User: The target is a DUF1488 domain-containing protein from Methylobacterium: MPLAHNRFDDPHIDRATSEHIRFSMTDGQRIVAGRVPIAALRARFDGSDADALALYGRCREAVEAAASRKFDRVGAPDAMVDLDTEDLAGDAA

The starting antibody Fv, numbered sequentially along each chain, is: VH: QVQLVQSGAEVKKPGSSVKVSCKASGGNFSNFISHWVRQAPGQGLEYLGYINPPSDRVNYNEKFKGRVTITADKSTSTAYMELSSLRSEDTAVYYCARTAFGPGDESIDYWGQGTMVTVSS VL: DVVMTQSPLSLPVTLGQPASISCRSSQSLVDSGGNTYLYWFQQRPGQSPRRLIYKVSNRDSGVPDRFSGSGSGTDFTLKISRVEAEDVGVYYCMQDLKKPFTFGQGTKLEIK

Folding the sequences together gives this model.
């Protein structure tokens, strides 16, 4: 089951690292956590001087698409999809 | 089949607090969003807020700002709603409800039995 | 807050006759993807609410086909084609697009 948007998602700065955005999606049976480095967002979406949560908000669909692709490939063994810069690039035409 | 079982009725004095529990059985609690809704006697439904158990993130109706606290205990599959600084107008039946995630259905689909909270001096 | 306005608030109906309940929202309930977040709940006397209809027109499992929902944007309707004795109760529309989520005032359906 591919990941879908969670309407009740509350994206936030990861308190442990301060370098990631935490978000959540659903596989149709449960909530699946996701994580993306802020630096990866800035590099991929040219948002080096933007507020990180605002940048995530603008890029949310692209980030969620990347999370869905990665989930289809490797799943989420601990209910976590851990994105990196390569995942955001994807195979987009 | 998920069942939501709430704690029993409570009688409270003004100025005190109440904490209502909602235990999920027959499913994994972290699979769904838990909502809280109340209904004063003879009145309609009023939304209080929700919790997203994997992140423990909450969203409260600002009408109850500072008085409502929603929490979850994943180990016991139990959500809690605490209302502080109680007044007589807080007398109501308090419901928990869930949003499960399924194909095409991501809304409130099941309710607990309700917990009567009576605030009187 | 999105205000949900139901009409009528009291609905006496002769057994076997149709019933219709209106719900109007103060804001559009349609998201950018075209989904409409309008729901109908039934609360029988002494019971918890029960979902009847989700996303305007989809009947929940076990809901009789005499119940139907329709509408768009801000104007919505719940219809019961032939009222039965077990349909007595209060009906609520609800939206969960804009926070805080809000309910209509309720429509009390009674057999006259």
């Amino acid at each position: 089951m591919p990941l879908a948007h969670n309407r009740f998602d509350d994206p936030h700065i990861d308190r442990a690292t301060s370098e990631h955005i935490r978000f959540s999606m659903t596989d149709g049976q449960r909530i699946v956590a996701g994580r993306v480095p802020i630096a990866a967002l800035r590099a991929r979406f040219d948002g080096s001087d933007a507020d990180a949560l605002a940048l995530y908000g603008r890029c949310r669909e692209a980030v969620e698409a990347a999370a869905s692709r990665k989930f289809d490939r490797v799943g989420a063994p601990d209910a976590m999809v851990d994105l990196d810069t390569e995942d955001l690039a994807g195979d987009a035409a | 089949q998920v069942q939501l079982v709430q704690s029993g009725a409570e009688v409270k004095k003004p100025g005190s607090s109440v904490k209502v529990s909602c235990k999920a059985s027959g499913g994994n609690f972290s699979n769904f969003i838990s909502h809280w809704v109340r209904q004063a006697p003879g009145q309609g439904l009023e939304y209080l807020g929700y919790i997203n158990p994997p992140s423990d993130r909450v969203n409260y109706n600002e009408k109850f700002k500072g008085r409502v606290t929603i929490t979850a205990d994943k180990s016991t599959s139990t959500a809690y709603m605490e209302l502080s600084s109680l007044r007589s107008e807080d007398t109501a039946v308090y419901y928990c409800a869930r949003t499960a995630f399924g194909p095409g259905d991501e809304s409130i689909d099941y309710w607990g039995q309700g917990t009567m909270v009576t605030v009187s001096s | 807050d999105v205000v949900m306005t139901q009409s009528p608030l009291s609905l006496p109906v002769t057994l076997g006759q149709p019933a219709s309940i209106s719900c109007r929202s103060s804001q559009s309930l349609v998201d950018s993807g075209g989904n409409t977040y309008l729901y109908w709940f039934q609360q029988r006397p002494g019971q918890s609410p029960r979902r009847l209809i989700y996303k305007v027109s989809n009947r929940d499992s076990g809901v009789p086909d005499r119940f139907s929902g329709s509408g768009s944007g801000t104007d919505f309707t719940l219809k019961i084609s032939r009222v039965e004795a077990e349909d007595v109760g209060v009906y609520y529309c609800m939206q969960d697009l804009k926070k805080p989520f809000t309910f209509g005032q309720g429509t009390k359906l009674e057999i006259k």

Expert: All structures and binding effects here are computed predictions, not measurements.

User: Should heavy I33W go into the template, meaning the best design so far?

Expert: No; it is predicted to undermine binding. Heavy I33, in CDR-H1, rests against target F8 and I31. Tryptophan may be too bulky there, but the variant has no reliable pose to confirm that.

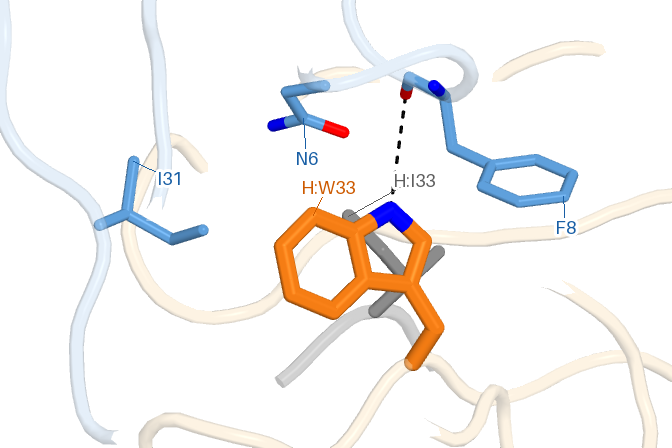
Heavy I33W near target N6, F8 and I31, with the old side chain gray, the new one orange and target residues blue. Dashes in these pictures mark polar contacts in a single prediction; the text goes by what most predictions agree on, which may be fewer bonds.

User: Does heavy P54I retain, exceed or fall short of the template's binding?

Expert: It is predicted to retain it. In CDR-H2, isoleucine keeps proline's contact with target I31 and adds target A33, while heavy P53 also meets target I31. The extra packing brings no evident benefit, so proline stays.

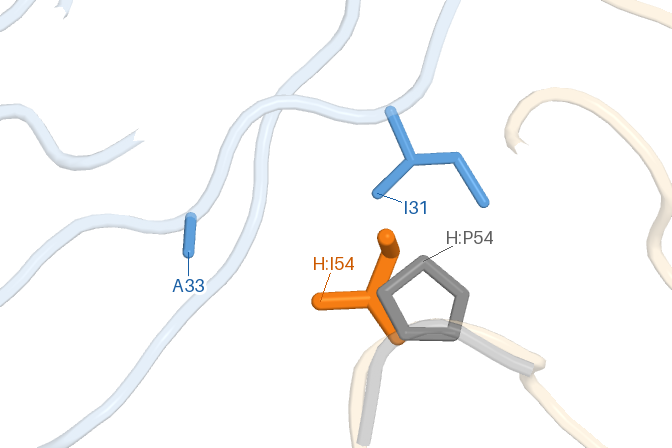
Heavy P54I beside target I31 and A33.

User: Might heavy I33E+F101S bind more poorly?

Expert: Yes, poorer binding is expected. Heavy I33 covers target F8 and I31, and heavy F101, in CDR-H3, covers target T26 and I31. The variant cannot be placed confidently. A charge and a small polar group probably suit this largely nonpolar patch badly, though their effects cannot be separated.

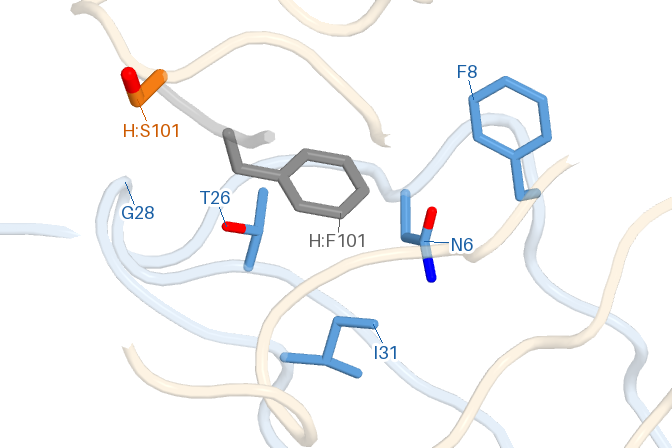
Heavy F101S, laid onto the template's pose, with target N6, F8, T26, G28 and I31.

User: Rank heavy I33T + light Y37R against the template.

Expert: The template is predicted to bind more strongly. Threonine offers target F8 and I31 less nonpolar surface, and arginine puts a like charge where light Y37, in CDR-L1, lies against target R7. Either could hurt, but no dependable pose shows how.

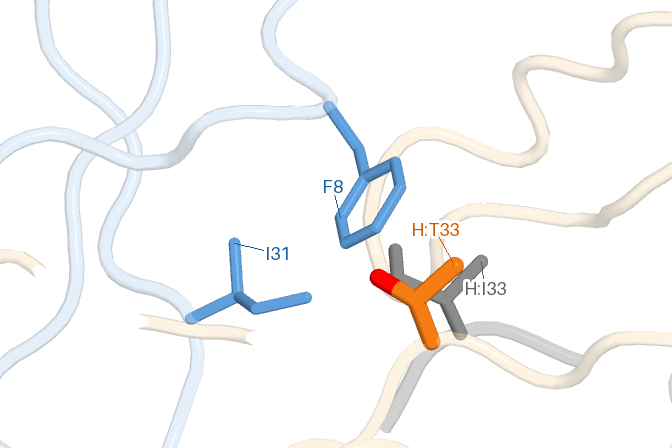
Heavy I33T with target F8 and I31.

User: Should light Y37D+L97Y be carried forward?

Expert: No; the pair is predicted to weaken binding. Light Y37 leans on target R7, which light L97, in CDR-L3, only grazes. The new contacts are uncertain; perhaps an opposite charge cannot replace the ring, or the added tyrosine crowds the site.

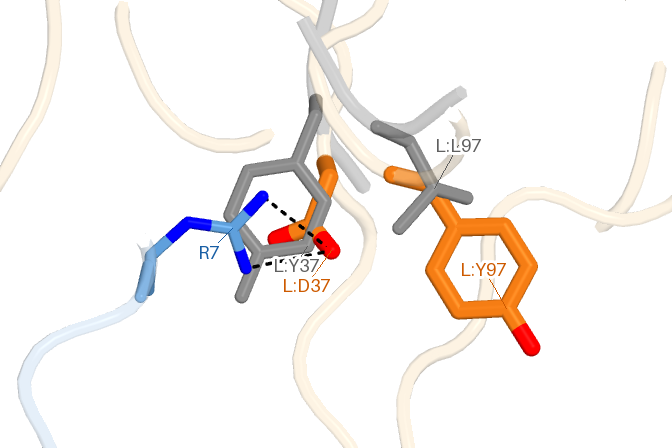
Light Y37D+L97Y around target R7.

User: Does heavy N31I match, beat or trail the template?

Expert: It matches it in the predictions. Heavy N31 touches target R30, whereas isoleucine finds no lasting partner. Elsewhere, a salt bridge forms between heavy E106 and target R7 as one between heavy R57 and target D10 disappears, possibly evening things out. The template stands.

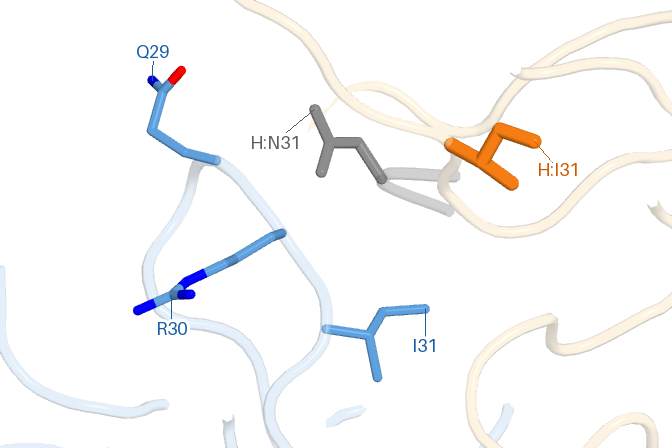
Heavy N31I near target Q29, R30 and I31.

User: Might heavy P54H weaken binding?

Expert: No; predicted binding is similar. Like isoleucine, histidine keeps target I31 and reaches target A33, suggesting that touching A33 adds little by itself. It is not adopted.

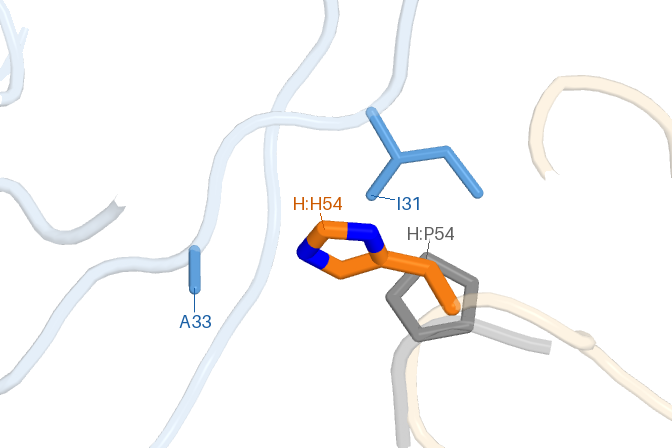
Heavy P54H beside target I31 and A33.

User: Which binds more strongly, light Y37S or the template?

Expert: The template, by prediction. Serine removes the ring lying against target R7, and no trustworthy pose emerges. This round isolates the position: tyrosine's broad face probably supports the arginine, which also fits both paired mutations here.

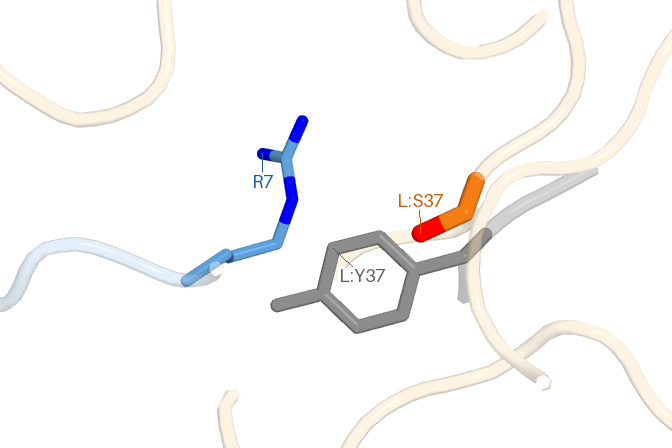
Light Y37S next to target R7.

User: Should light F101V go into the template?

Expert: It is optional; predicted binding seems unaffected. This CDR-L3 position loses its steady contact with target F8. However, light D96 now meets that ring, and heavy E106 gains a salt bridge and a backbone hydrogen bond to target R7, which may compensate. Phenylalanine stays.

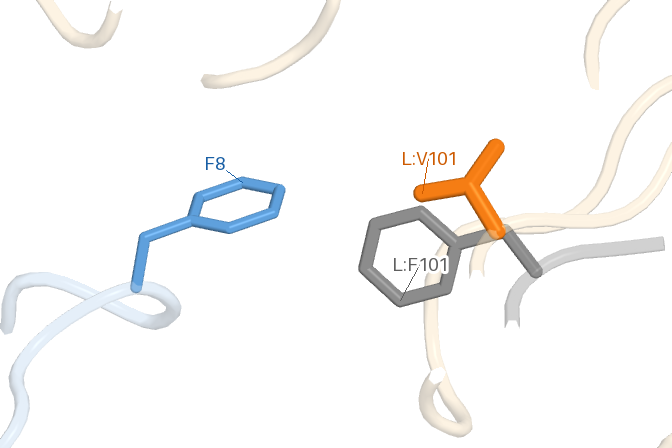
Light F101V with target F8.

User: Does heavy R57Y retain, exceed or fall short of the template's binding?

Expert: It is predicted to exceed it by far. In CDR-H2, arginine contacts target D10 and H12, forming a salt bridge with D10. Tyrosine gives up that bridge but spreads across target D9, D10 and H12.

Hydrogen bonds also appear from heavy S55 to target D9, and from heavy Y50 and N31 to the backbones of target F8 and Q29, respectively, while heavy H35 leaves target F8. The ring plausibly seats this target loop better than a flexible charge does. This variant becomes the template.

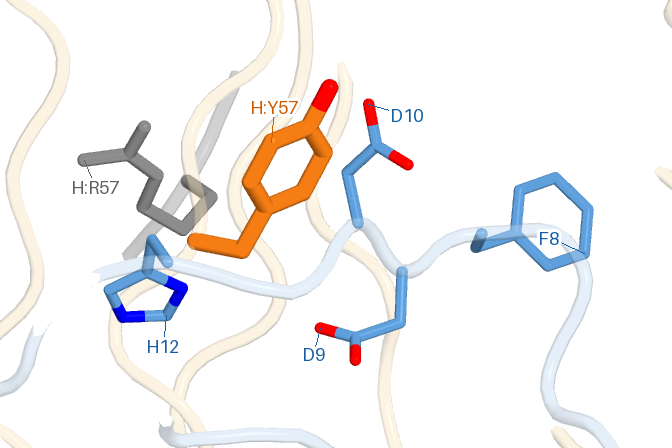
Heavy R57Y among target F8, D9, D10 and H12.

User: Might heavy S30M bind more poorly?

Expert: No; similar binding is expected. Serine and methionine both merely brush target I31, so this CDR-H1 position seems peripheral. Serine remains.

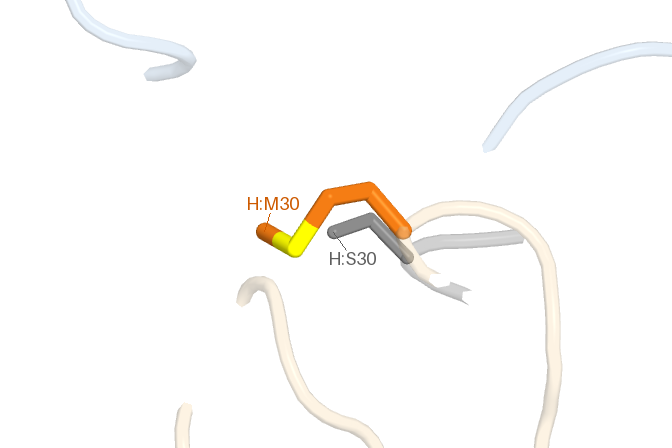
Heavy S30M, with no target residue close enough to draw.

User: Rank heavy P54T+G102D against the template.

Expert: The template has the stronger predicted binding. Threonine keeps proline's backbone hydrogen bond to target R22 and contact with target I31, adding target A33. Heavy G102, in CDR-H3, bonds backbone to backbone with target G28, which aspartate hardly reaches.

The hydrogen bonds that came with heavy R57Y vanish, although heavy N31 and I33 gain contacts with target I31 and heavy H35 regains target F8. Glycine may be what allows the close approach, but this round isolates neither mutation.

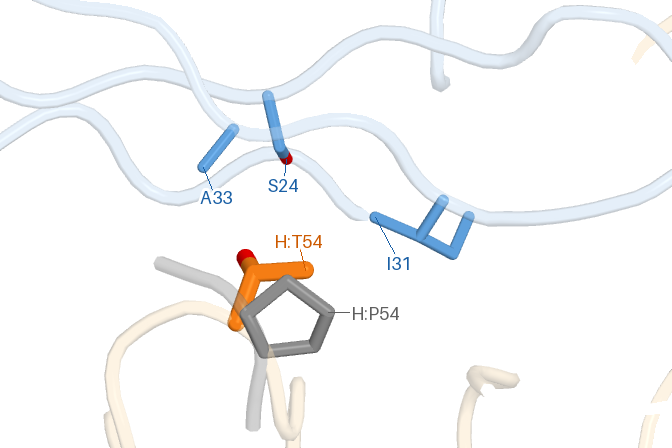
Heavy P54T near target S24, I31 and A33.

User: Should heavy N52I be carried forward?

Expert: Yes; it is predicted to boost binding. Asparagine, in CDR-H2, hydrogen-bonds to target D9 and S24, whereas isoleucine nestles against target F8, D9 and I31. Heavy D56 gains a salt bridge with target R15 and light D96 meets target F8, while heavy N31 loses its bond to target Q29. Burying nonpolar surface probably outweighs the lost hydrogen bonds. The mutation joins the template.

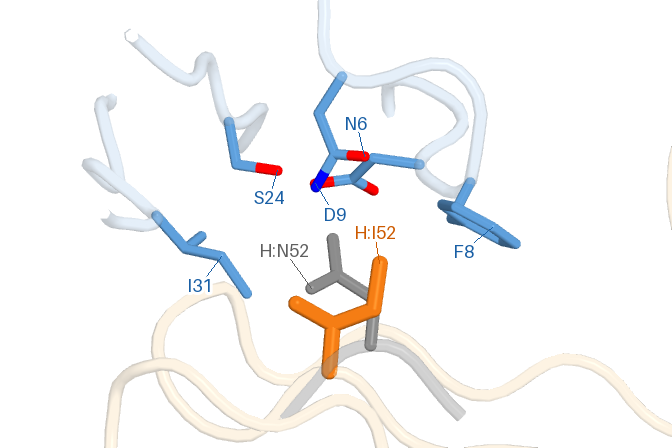
Heavy N52I among target N6, F8, D9, S24 and I31.

User: Does heavy P54I+E106D match, beat or trail the template?

Expert: It is predicted to beat it. Heavy I54 preserves the contacts with target R22 and I31 and adds target A79. In CDR-H3, the shorter heavy D106 keeps glutamate's salt bridge and backbone hydrogen bond to target R7, and now touches target F8 as light D96 lets go of it. Heavy I33 also meets target I31, and the heavy D56 backbone bonds to target H12.

The fit may be snugger. Heavy P54I alone is neutral on the starting design, but its neighbours now differ, so neither mutation gets sole credit. Both enter the template.

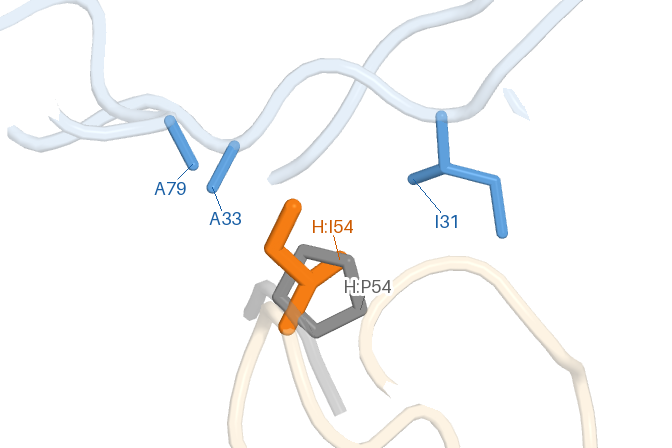
Heavy P54I with target I31, A33 and A79.

User: Might heavy I52W weaken binding?

Expert: Yes, far poorer binding is expected. Tryptophan keeps target I31 but trades target F8 and D9 for S24. Heavy I54 loses target R22 and A79, and heavy N31 loses its bond to the target I31 backbone. The large ring seems to displace these loops, and new contacts from heavy D106 and light Y39 to target R7 do not make up for it. Isoleucine stays.

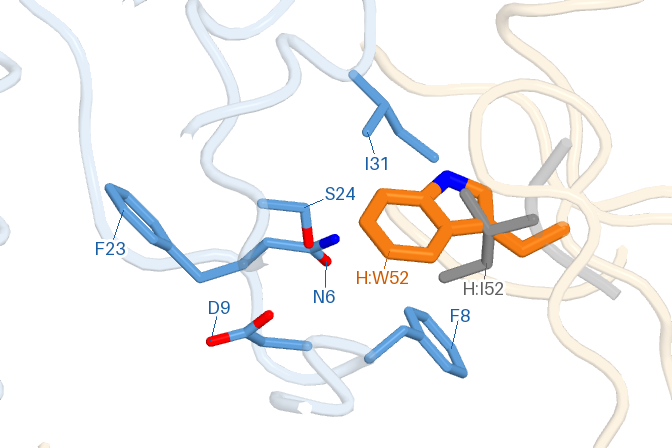
Heavy I52W among target N6, F8, D9, F23, S24 and I31.

User: Which binds more strongly, heavy S55W or the template?

Expert: The template, by a wide predicted margin. Serine hydrogen-bonds to target D9 and, through its backbone, to target H12. Tryptophan instead presses against target H12, R22 and A33 and bonds to the target F23 backbone. Heavy I54 shifts from target A79 to A33, and the backbone bonds from heavy I54 to target R22 and heavy D56 to target H12 break. Bulk apparently disrupts a close polar network, so serine stays.

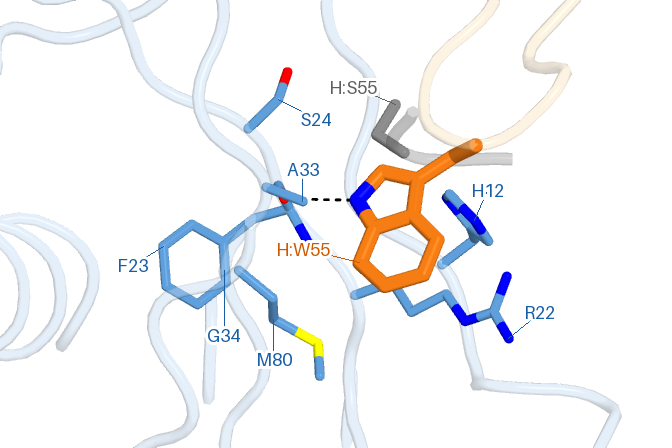
Heavy S55W near target H12, R22, F23, S24 and A33.

User: Which design ranks highest overall?

Expert: The one carrying heavy N52I+P54I+R57Y+E106D, which has a confidently modelled interface and is predicted to bind far better than the start: VH: QVQLVQSGAEVKKPGSSVKVSCKASGGNFSNFISHWVRQAPGQGLEYLGYIIPISDYVNYNEKFKGRVTITADKSTSTAYMELSSLRSEDTAVYYCARTAFGPGDDSIDYWGQGTMVTVSS VL: DVVMTQSPLSLPVTLGQPASISCRSSQSLVDSGGNTYLYWFQQRPGQSPRRLIYKVSNRDSGVPDRFSGSGSGTDFTLKISRVEAEDVGVYYCMQDLKKPFTFGQGTKLEIK

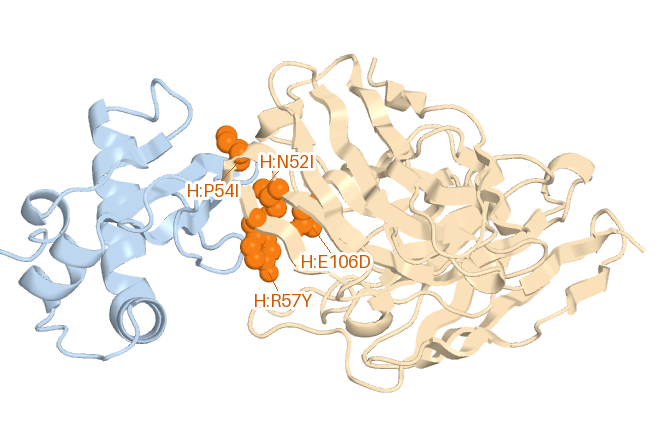
The whole final complex, with the target pale blue, the binder pale orange and side chains that differ from the start as orange spheres.

User: What does this target want from a binder?

Expert: The predictions favor nonpolar cover for target F8 and I31, from isoleucines at heavy 33 and 52 and the ring of heavy F101. Along target D9, D10 and H12, they favor tyrosine at heavy 57 beside a small hydrogen-bonding serine at heavy 55. Target R7 is held by aromatic light Y37 and acidic light D96 and heavy D106, the last favored together with heavy I54. Heavy D56 pairs with target R15.

They disfavor tryptophan at heavy 33, 52 or 55 and loss of the light Y37 ring. Less certainly, since the evidence comes from paired mutations, they disfavor polar replacements at heavy 33 and 101 and giving up heavy G102. Heavy 30 and 31 and light 101 tolerate the mutations tried, without predicted gain.